Researcher: The target is a bacterial DUF4325 domain-containing protein, with this sequence: MTFFALKEFGSVLTGREYGKTIYGTLAEKLVHPAGLDFEGVESMGSSFGDEIVIPIARDQGNKIVVRNANQVITSCLMDIAEENQISIEIELRH

The starting nanobody, numbered sequentially along its chain, is: QVQLQESGGGLVQAGGSLRLSCAASGNISSIRWIGWYRQAPGKEREFVAAILRSGILMYADSVKGRFTISRDNAKNTVYLQMNSLKPEDTAVYYCASGSTDYWGQGTQVTVSS

In silico complex, binder last:
């Protein structure tokens, strides 16, 4: 499984249009199954998260693994998962 | 607004089991998920498990296969069944909801070897 580091795009990730732009960048390089690495990310808006998480999960059986998500990010991910019927597995830092 | 009340913690030997309860009251229809976090002394609070309104279950990798989260809709209560407990599971366990920043007072789980 390949994990994409979102810290490359900032520590505060908000805005639907920014999310669409980042997904467009990642989509050219995606190899499924793909996961997301939130190390260095302090917060994420639900609109930004929608544009990244949903299309990746849809292309891999409505499932996605994320790592290094803090409480704020995890809460956002749970909202996205509930709204879109996606399964998210949270990998804790070891 | 939503109120959450945890219960069911205690002292148990390694390999044992406990069941935690989280009773929800208030604006129940606004709840999108109910979940459990835990905090051990000297560590950051970490995610344990959640149940979404849709019924989807989420688990941290460290508890998957040992812990089971469930809901009793008639009682508006979420349960965390903790089996095969390890000393590393020793922590204060907190219930949380996505419709609020409320964290209860927590319930202590202590697993002795």
């Amino acid at each position: 499984m390949t994990f994409f580091a979102l810290k490359e795009f900032g520590s505060v990730l908000t805005g639907r249009e920014y999310g669409k732009t980042i997904y467009g960048t990642l989509a050219e390089k995606l190899v499924h199954p793909a996961g997301l690495d939130f190390e260095g990310v302090e917060s994420m808006g639900s609109s930004f998260g929608d544009e990244i998480v949903i299309p990746i999960a849809r292309d891999q059986g409505n499932k996605i693994v994320v790592r290094n998500a803090n409480q704020v990010i995890t809460s956002c991910l749970m909202d996205i998962a509930e709204e879109n019927q996606i399964s998210i597995e949270i990998e804790l830092r070891h | 607004q939503v109120q959450l009340q945890e219960s069911g913690g205690g002292l148990v030997q390694a390999g044992g089991s406990l069941r935690l309860s989280c009773a929800a009251s208030g604006n129940i229809s606004s709840i999108r998920w109910i979940g459990w976090y835990r905090q051990a002394p000297g560590k950051e609070r970490e995610f344990v498990a959640a149940i979404l309104r849709s019924g989807i279950l989420m688990y941290a990798d460290s508890v998957k296969g040992r812990f089971t989260i469930s809901r009793d809709n008639a009682k508006n209560t979420v349960y965390l069944q903790m089996n095969s407990l390890k000393p590393e599971d020793t922590a204060v366990y907190y219930c949380a909801s996505g419709s609020t920043d409320y964290w209860g007072q927590g319930t202590q789980v202590t697993v002795s070897s």

Modeller: Every structure and every verdict on binding here is computed, not measured.

Researcher: What does R53T do? The binder's Arg53, in CDR2, hydrogen-bonds through its backbone to target Glu82.

Modeller: Predicted binding is greatly reduced, and the binder cannot be placed reliably. Threonine keeps that backbone, so the bond doesn't explain it. Losing a positive charge near an acidic helix may matter in this setting.

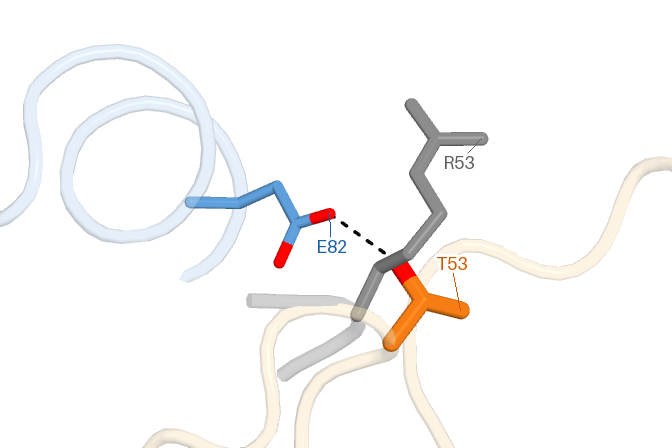
R53T beside Glu82, with the old side chain gray, the new one orange and target residues blue. Each close-up shows one of several predicted models, with close polar atoms joined by dashes; the description keeps to bonds found in a majority of the models.

Researcher: And R53T/S99R? Ser99, in CDR3, has no lasting contact with the target.

Modeller: This ranks far lower than the starting template, with an uncertain placement. An arginine in CDR3 doesn't make up for the one removed from CDR2.

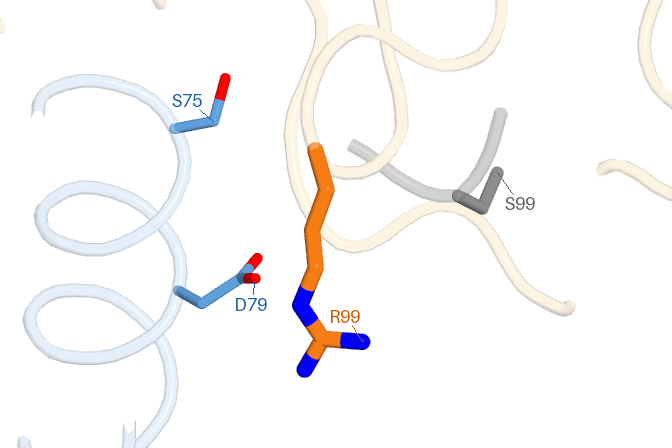
S99R overlaid on the template's pose, with target Ser75 and Asp79.

Researcher: What about S99R alone, at that same unengaged position?

Modeller: The modelled interaction gets weaker. No dependable pose emerges, so contacts cannot say why.

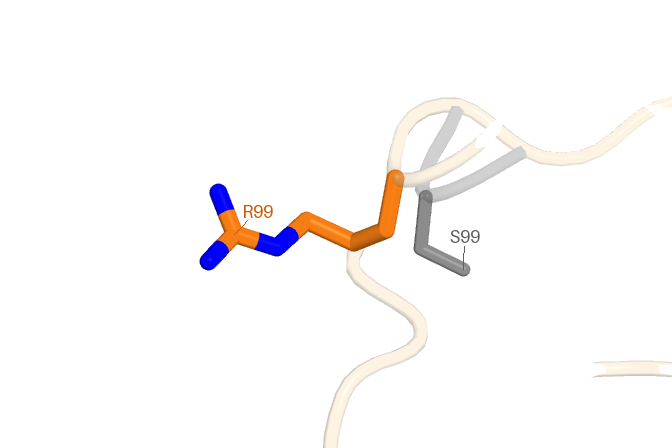
S99R, with no target residue near enough to draw.

Researcher: Take R53E/S54A/Y59F. Binder Arg53 and Ser54 both hydrogen-bond to target Glu82, while Tyr59 grazes target Glu89 and Ile90.

Modeller: It is far inferior by the score and has no clear pose. Putting a negative charge near Glu82 while removing the serine hydroxyl could hurt, but the replacements aren't separated.

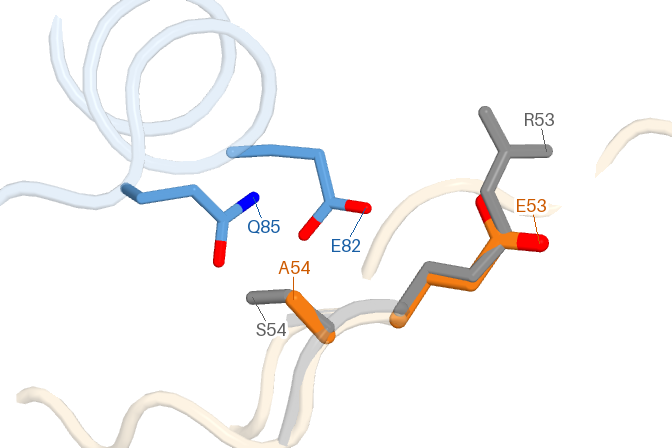
S54A and R53E, with target Glu82 and Gln85.

Researcher: How does L57I/M58L fare? In CDR2, Leu57 makes no regular contact, and Met58 rests against target Met78, Ile88 and Ile90.

Modeller: Predicted binding drops sharply, leaving the placement unresolved. Both replacements stay hydrophobic, so side-chain shape may be the issue.

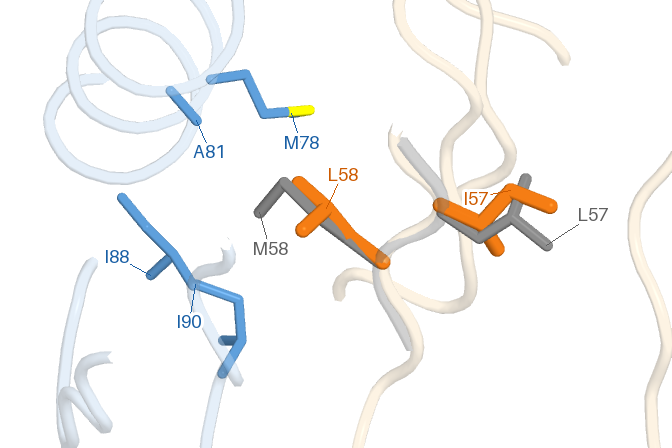
M58L and L57I overlaid on the template's pose, with target Met78, Ala81, Ile88 and Ile90.

Researcher: And I28V/S54R? Ile28, in CDR1, doesn't engage the target, whereas Ser54 bonds to target Glu82 through both backbone and side chain.

Modeller: The design ranks lower, without a trustworthy pose to show which replacement matters.

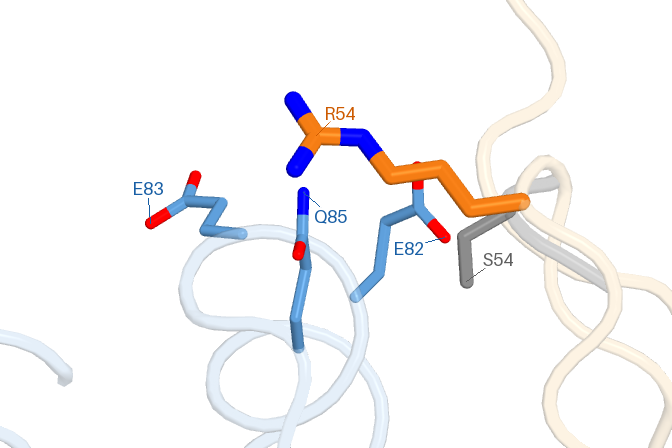
S54R in the I28V/S54R design, with target Glu82, Glu83 and Gln85.

Researcher: Does S54R behave differently by itself, giving up only that serine?

Modeller: Predicted binding is again reduced and the pose uncertain, so I28V isn't needed for a loss. Opposite charges alone evidently don't guarantee a better fit.

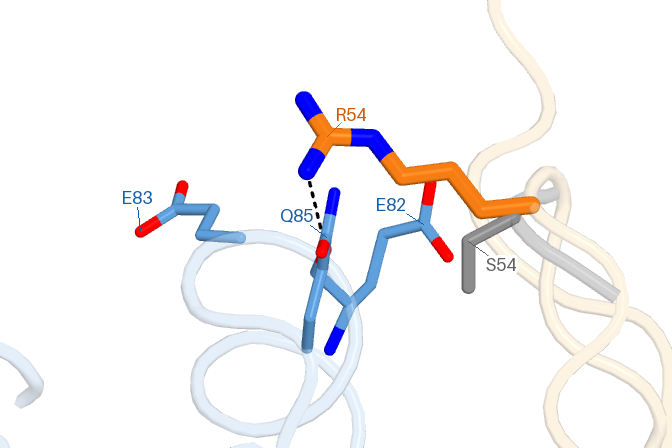
S54R alone, with target Glu82, Glu83 and Gln85.

Researcher: Consider R32K/S54R/T100L. Arg32, in CDR1, forms salt bridges with target Asp79 and Glu83, bonds to Asp79's backbone and lies against Glu82. Binder Ser54 bonds to Glu82, and Thr100, in CDR3, has no stable contact.

Modeller: The modelled interaction gets much stronger, and this becomes the template. Lys32 lies against all three acidic residues, keeping the Glu83 salt bridge. Arg54 retains the backbone bond and lies along target Glu82 and Gln85. Leu100 reaches target Gln71 and Ser75. In the framework, Tyr37 gains a bond to Gln71's backbone, while Trp103 loses touch with Gln71.

Since S54R alone ranks lower, the gain presumably needs one or both other replacements. Leucine's added packing is a plausible contributor, but it isn't isolated.

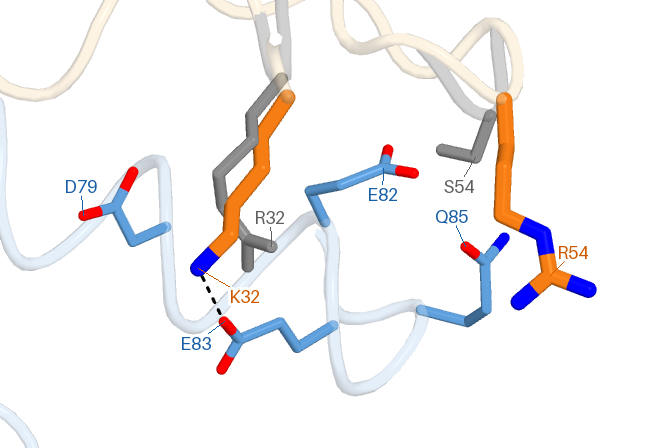
R32K and S54R, with target Asp79, Glu82, Glu83 and Gln85.

Researcher: What of A50W/M58L/L100H? Binder Ala50 just brushes target Met78, Met58 covers target Met78, Ile88 and Ile90, and Leu100 meets target Gln71 and Ser75.

Modeller: It ranks far below the template and cannot be positioned with confidence. Tryptophan may crowd Met78, and histidine may pack less well than leucine. M58L also recurs in a losing design, though again in company.

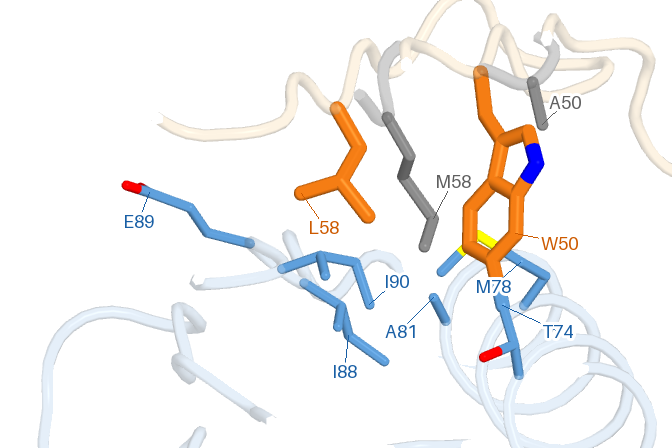
M58L and A50W, with target Thr74, Met78, Ala81, Ile88, Glu89 and Ile90.

Researcher: And W33L/R53K/L100R? Trp33, in CDR1, sits against target Ser75 and Met78 and hydrogen-bonds to Asp79. Binder Arg53 has its backbone bond to target Glu82, and Leu100 its packing against target Gln71 and Ser75.

Modeller: Predicted binding is heavily reduced, with no credible pose. Leucine offers neither tryptophan's broad ring nor its hydrogen-bond donor, a likely cost, though the other replacements may contribute.

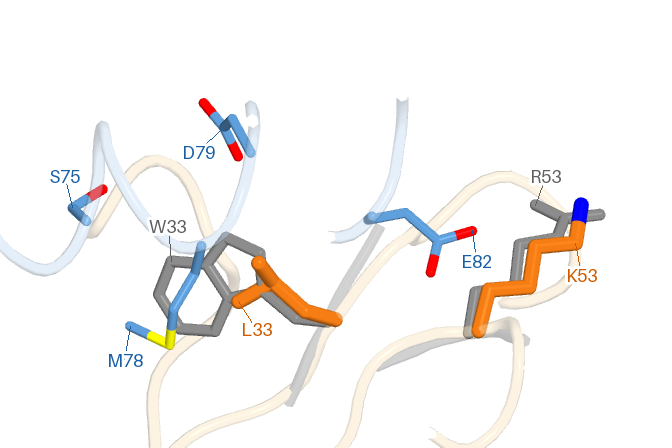
W33L and R53K overlaid on the template's pose, with target Ser75, Met78, Asp79 and Glu82.

Researcher: How about L52I/R53G? Leu52, in CDR2, nestles against target Met78, Ala81 and Glu82, beside the Arg53 backbone bond.

Modeller: This is far inferior by the score. The binder adopts another pose, with Ile52 against target Gln71 and Val72 and Gly53 making no consistent contact. Altered branching next to a flexible glycine may unsettle the loop.

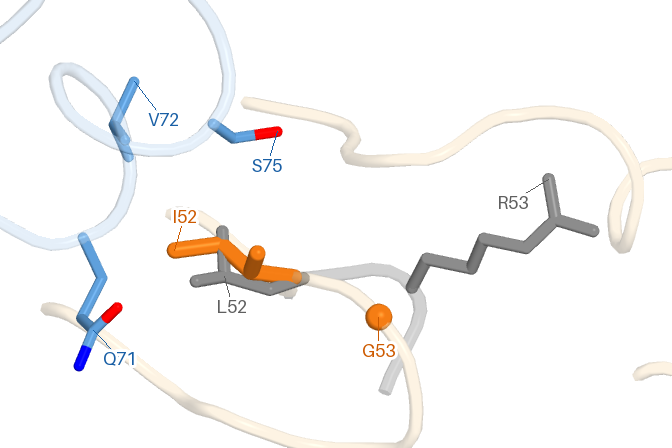
L52I and R53G, with the old binder overlaid on the new pose beside target Gln71, Val72 and Ser75.

Researcher: What does S99R do on the present template, where Ser99 hydrogen-bonds to target Asp79?

Modeller: Predicted binding is improved, and the replacement joins the template. Arg99 lies against target Cys76 and Asp79 and forms a salt bridge with Asp79. The same replacement hurts the starting design, where Ser99 is unengaged. R32K/S54R/T100L may position CDR3 better or leave Asp79 free for a new charged partner.

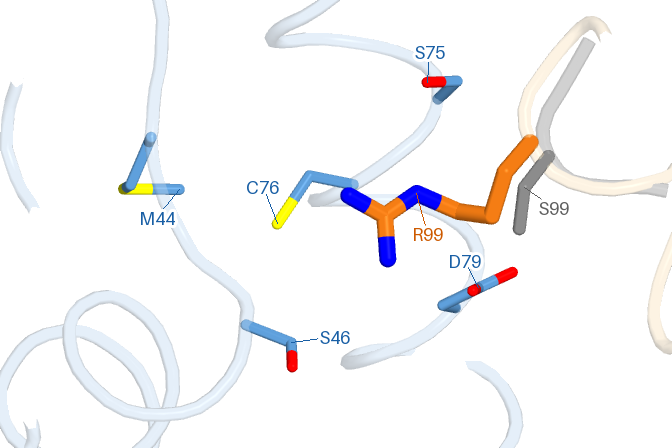
S99R, with target Met44, Ser46, Ser75, Cys76 and Asp79.

Researcher: Take R53T/M58I. Binder Arg53 still bonds to target Glu82 through its backbone, and Met58 touches target Met78, Ile88 and Ile90.

Modeller: The design ranks higher, so both replacements enter the template. Thr53 keeps the backbone bond. Ile58 packs against Ile88 and Ile90 but no longer Met78, and binder Asp61 is no longer close to the like charge of target Glu91.

Isoleucine may suit that hydrophobic strand, and the arginines at binder positions 54 and 99 may make Arg53's charge dispensable. Neither replacement can take sole credit.

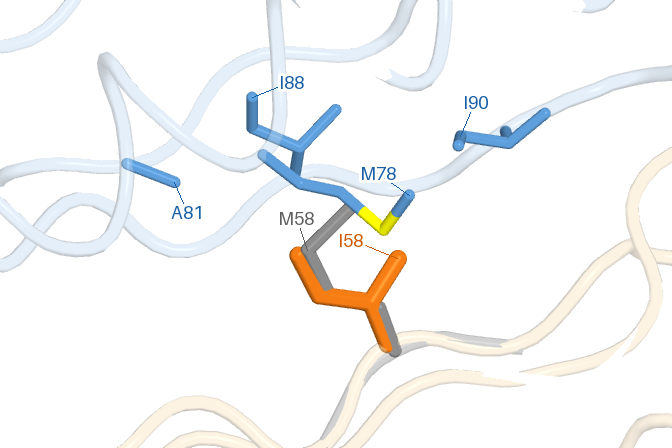
M58I, with target Met78, Ala81, Ile88 and Ile90.

Researcher: And K32L/R99G? Binder Lys32 forms a salt bridge with target Glu83 and touches Asp79 and Glu82. Binder Arg99 pairs with Asp79 and touches target Cys76.

Modeller: The modelled interaction gets much weaker. Leu32 still touches the three acidic residues, but Gly99 only skims target Ser75 and Asp79. Binder Arg54 gains a bond to Glu83's backbone. Losing both salt bridges is the likely cause, suggesting that packing alone serves this acidic patch poorly.

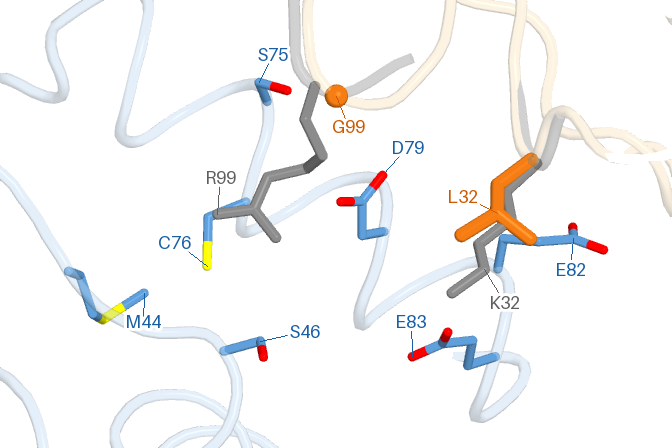
K32L and R99G, with target Met44, Ser46, Ser75, Cys76, Asp79, Glu82 and Glu83.

Researcher: What about R54Y/Y59W? Binder Arg54 now has hydrogen bonds and a salt bridge to target Glu82 and lies against Gln85. Binder Tyr59 hardly reaches target Ile90.

Modeller: It ranks far lower, and its placement is unreliable. Tyrosine cannot supply that salt bridge, although tryptophan's bulk could also interfere.

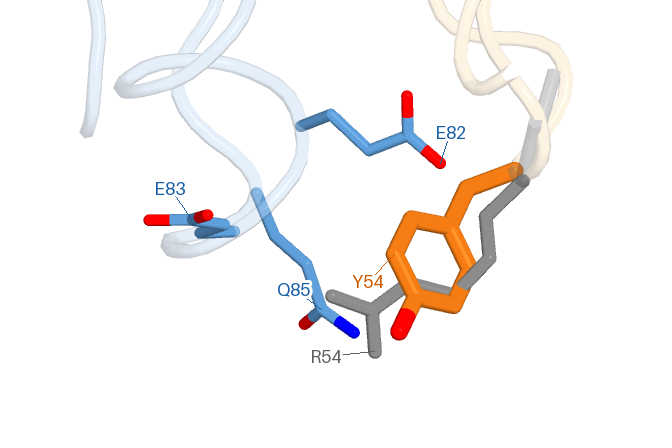
R54Y, with target Glu82, Glu83 and Gln85.

Researcher: And L52A alone? Binder Leu52 presses against target Ala81 and Glu82.

Modeller: Predicted binding falls steeply, with no settled pose. This single replacement shows that leucine matters here, probably by filling space against the helix that alanine leaves empty.

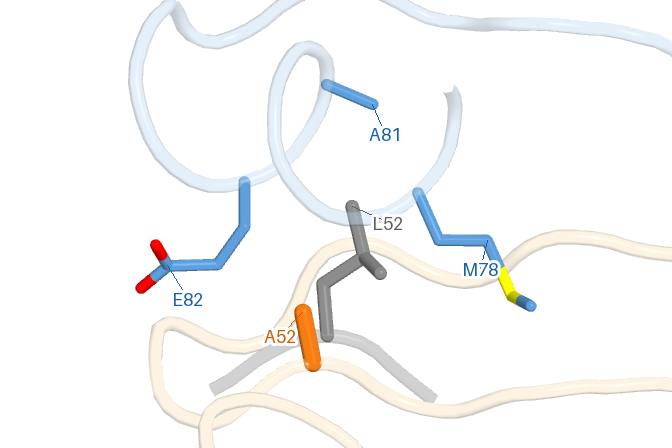
L52A, with target Met78, Ala81 and Glu82.

Researcher: What does Y59I do, given Tyr59's glancing contact with target Ile90?

Modeller: It is inferior by the score. Ile59 makes the same marginal contact, so the interface doesn't explain the loss. Tyrosine might support the binder's own structure.

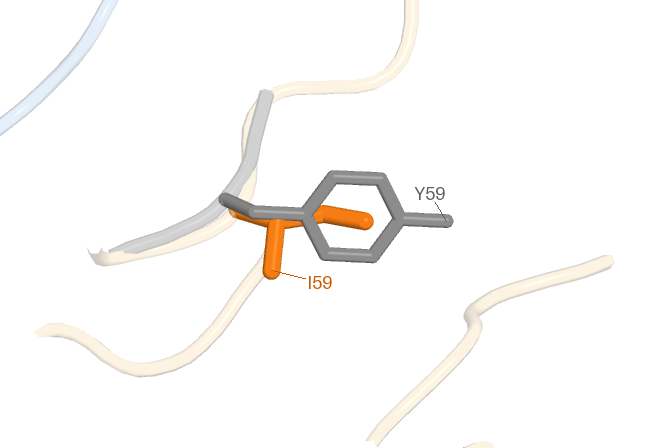
Y59I, with no target residue near enough to draw.

Researcher: Consider L52A/Y59F/R99F. Binder Leu52 meets target Ala81 and Glu82, Tyr59 grazes target Ile90, and Arg99 contacts target Cys76 and pairs with Asp79.

Modeller: Predicted binding is greatly reduced and the pose doubtful. L52A alone already causes a large loss. Phenylalanine at 99 also forfeits a salt bridge, but its share is unknown.

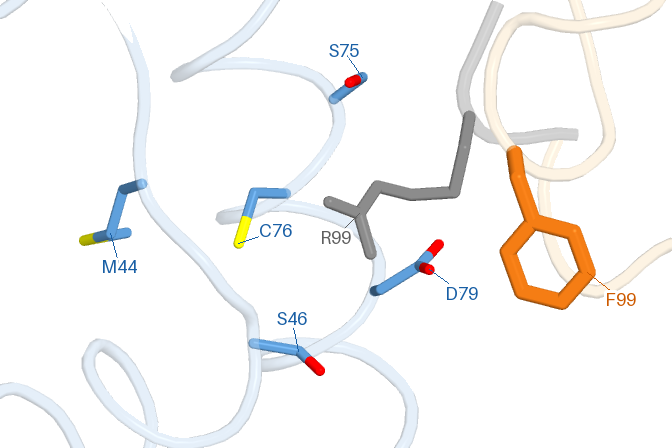
R99F overlaid on the template's pose, with target Met44, Ser46, Ser75, Cys76 and Asp79.

Researcher: Which design is best overall?

Modeller: The template carrying R32K/R53T/S54R/M58I/S99R/T100L. It ranks far above the start, with a confidently predicted interface. Its sequence is: QVQLQESGGGLVQAGGSLRLSCAASGNISSIKWIGWYRQAPGKEREFVAAILTRGILIYADSVKGRFTISRDNAKNTVYLQMNSLKPEDTAVYYCASGRLDYWGQGTQVTVSS

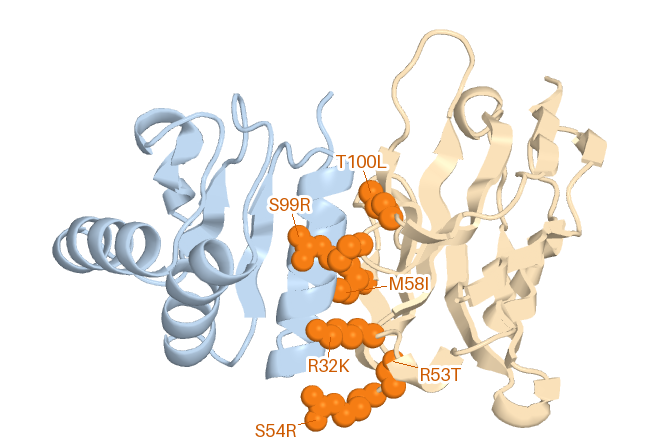
The final complex, with the target pale blue, the binder pale orange and side chains differing from the start as orange spheres.

Researcher: What does this target want from a binder?

Modeller: The predictions favor positive side chains along its acidic helix: binder Lys32 for target Glu83, Arg54 for Glu82 and Arg99 for Asp79. Both arginines hurt the starting design when added alone, so their surroundings matter.

They also favor well-fitted nonpolar packing. Binder Trp33 covers target Ser75 and Met78 while bonding to Asp79, Leu52 sits against target Ala81 and Glu82, Ile58 against target Ile88 and Ile90, and Leu100 against target Gln71 and Ser75. The binder's framework contributes too: Tyr37 and Phe47 meet target Thr74 and Met78, and Asp61 bonds backbone to backbone with target Ile90.

The predictions argue against shrinking binder Leu52, exchanging Tyr59 for isoleucine, or stripping the established positive charges. On weaker evidence from combined replacements, they also disfavor leucine at binder position 33 or 58, tryptophan at 50, glutamate or glycine at 53, and histidine or arginine at 100.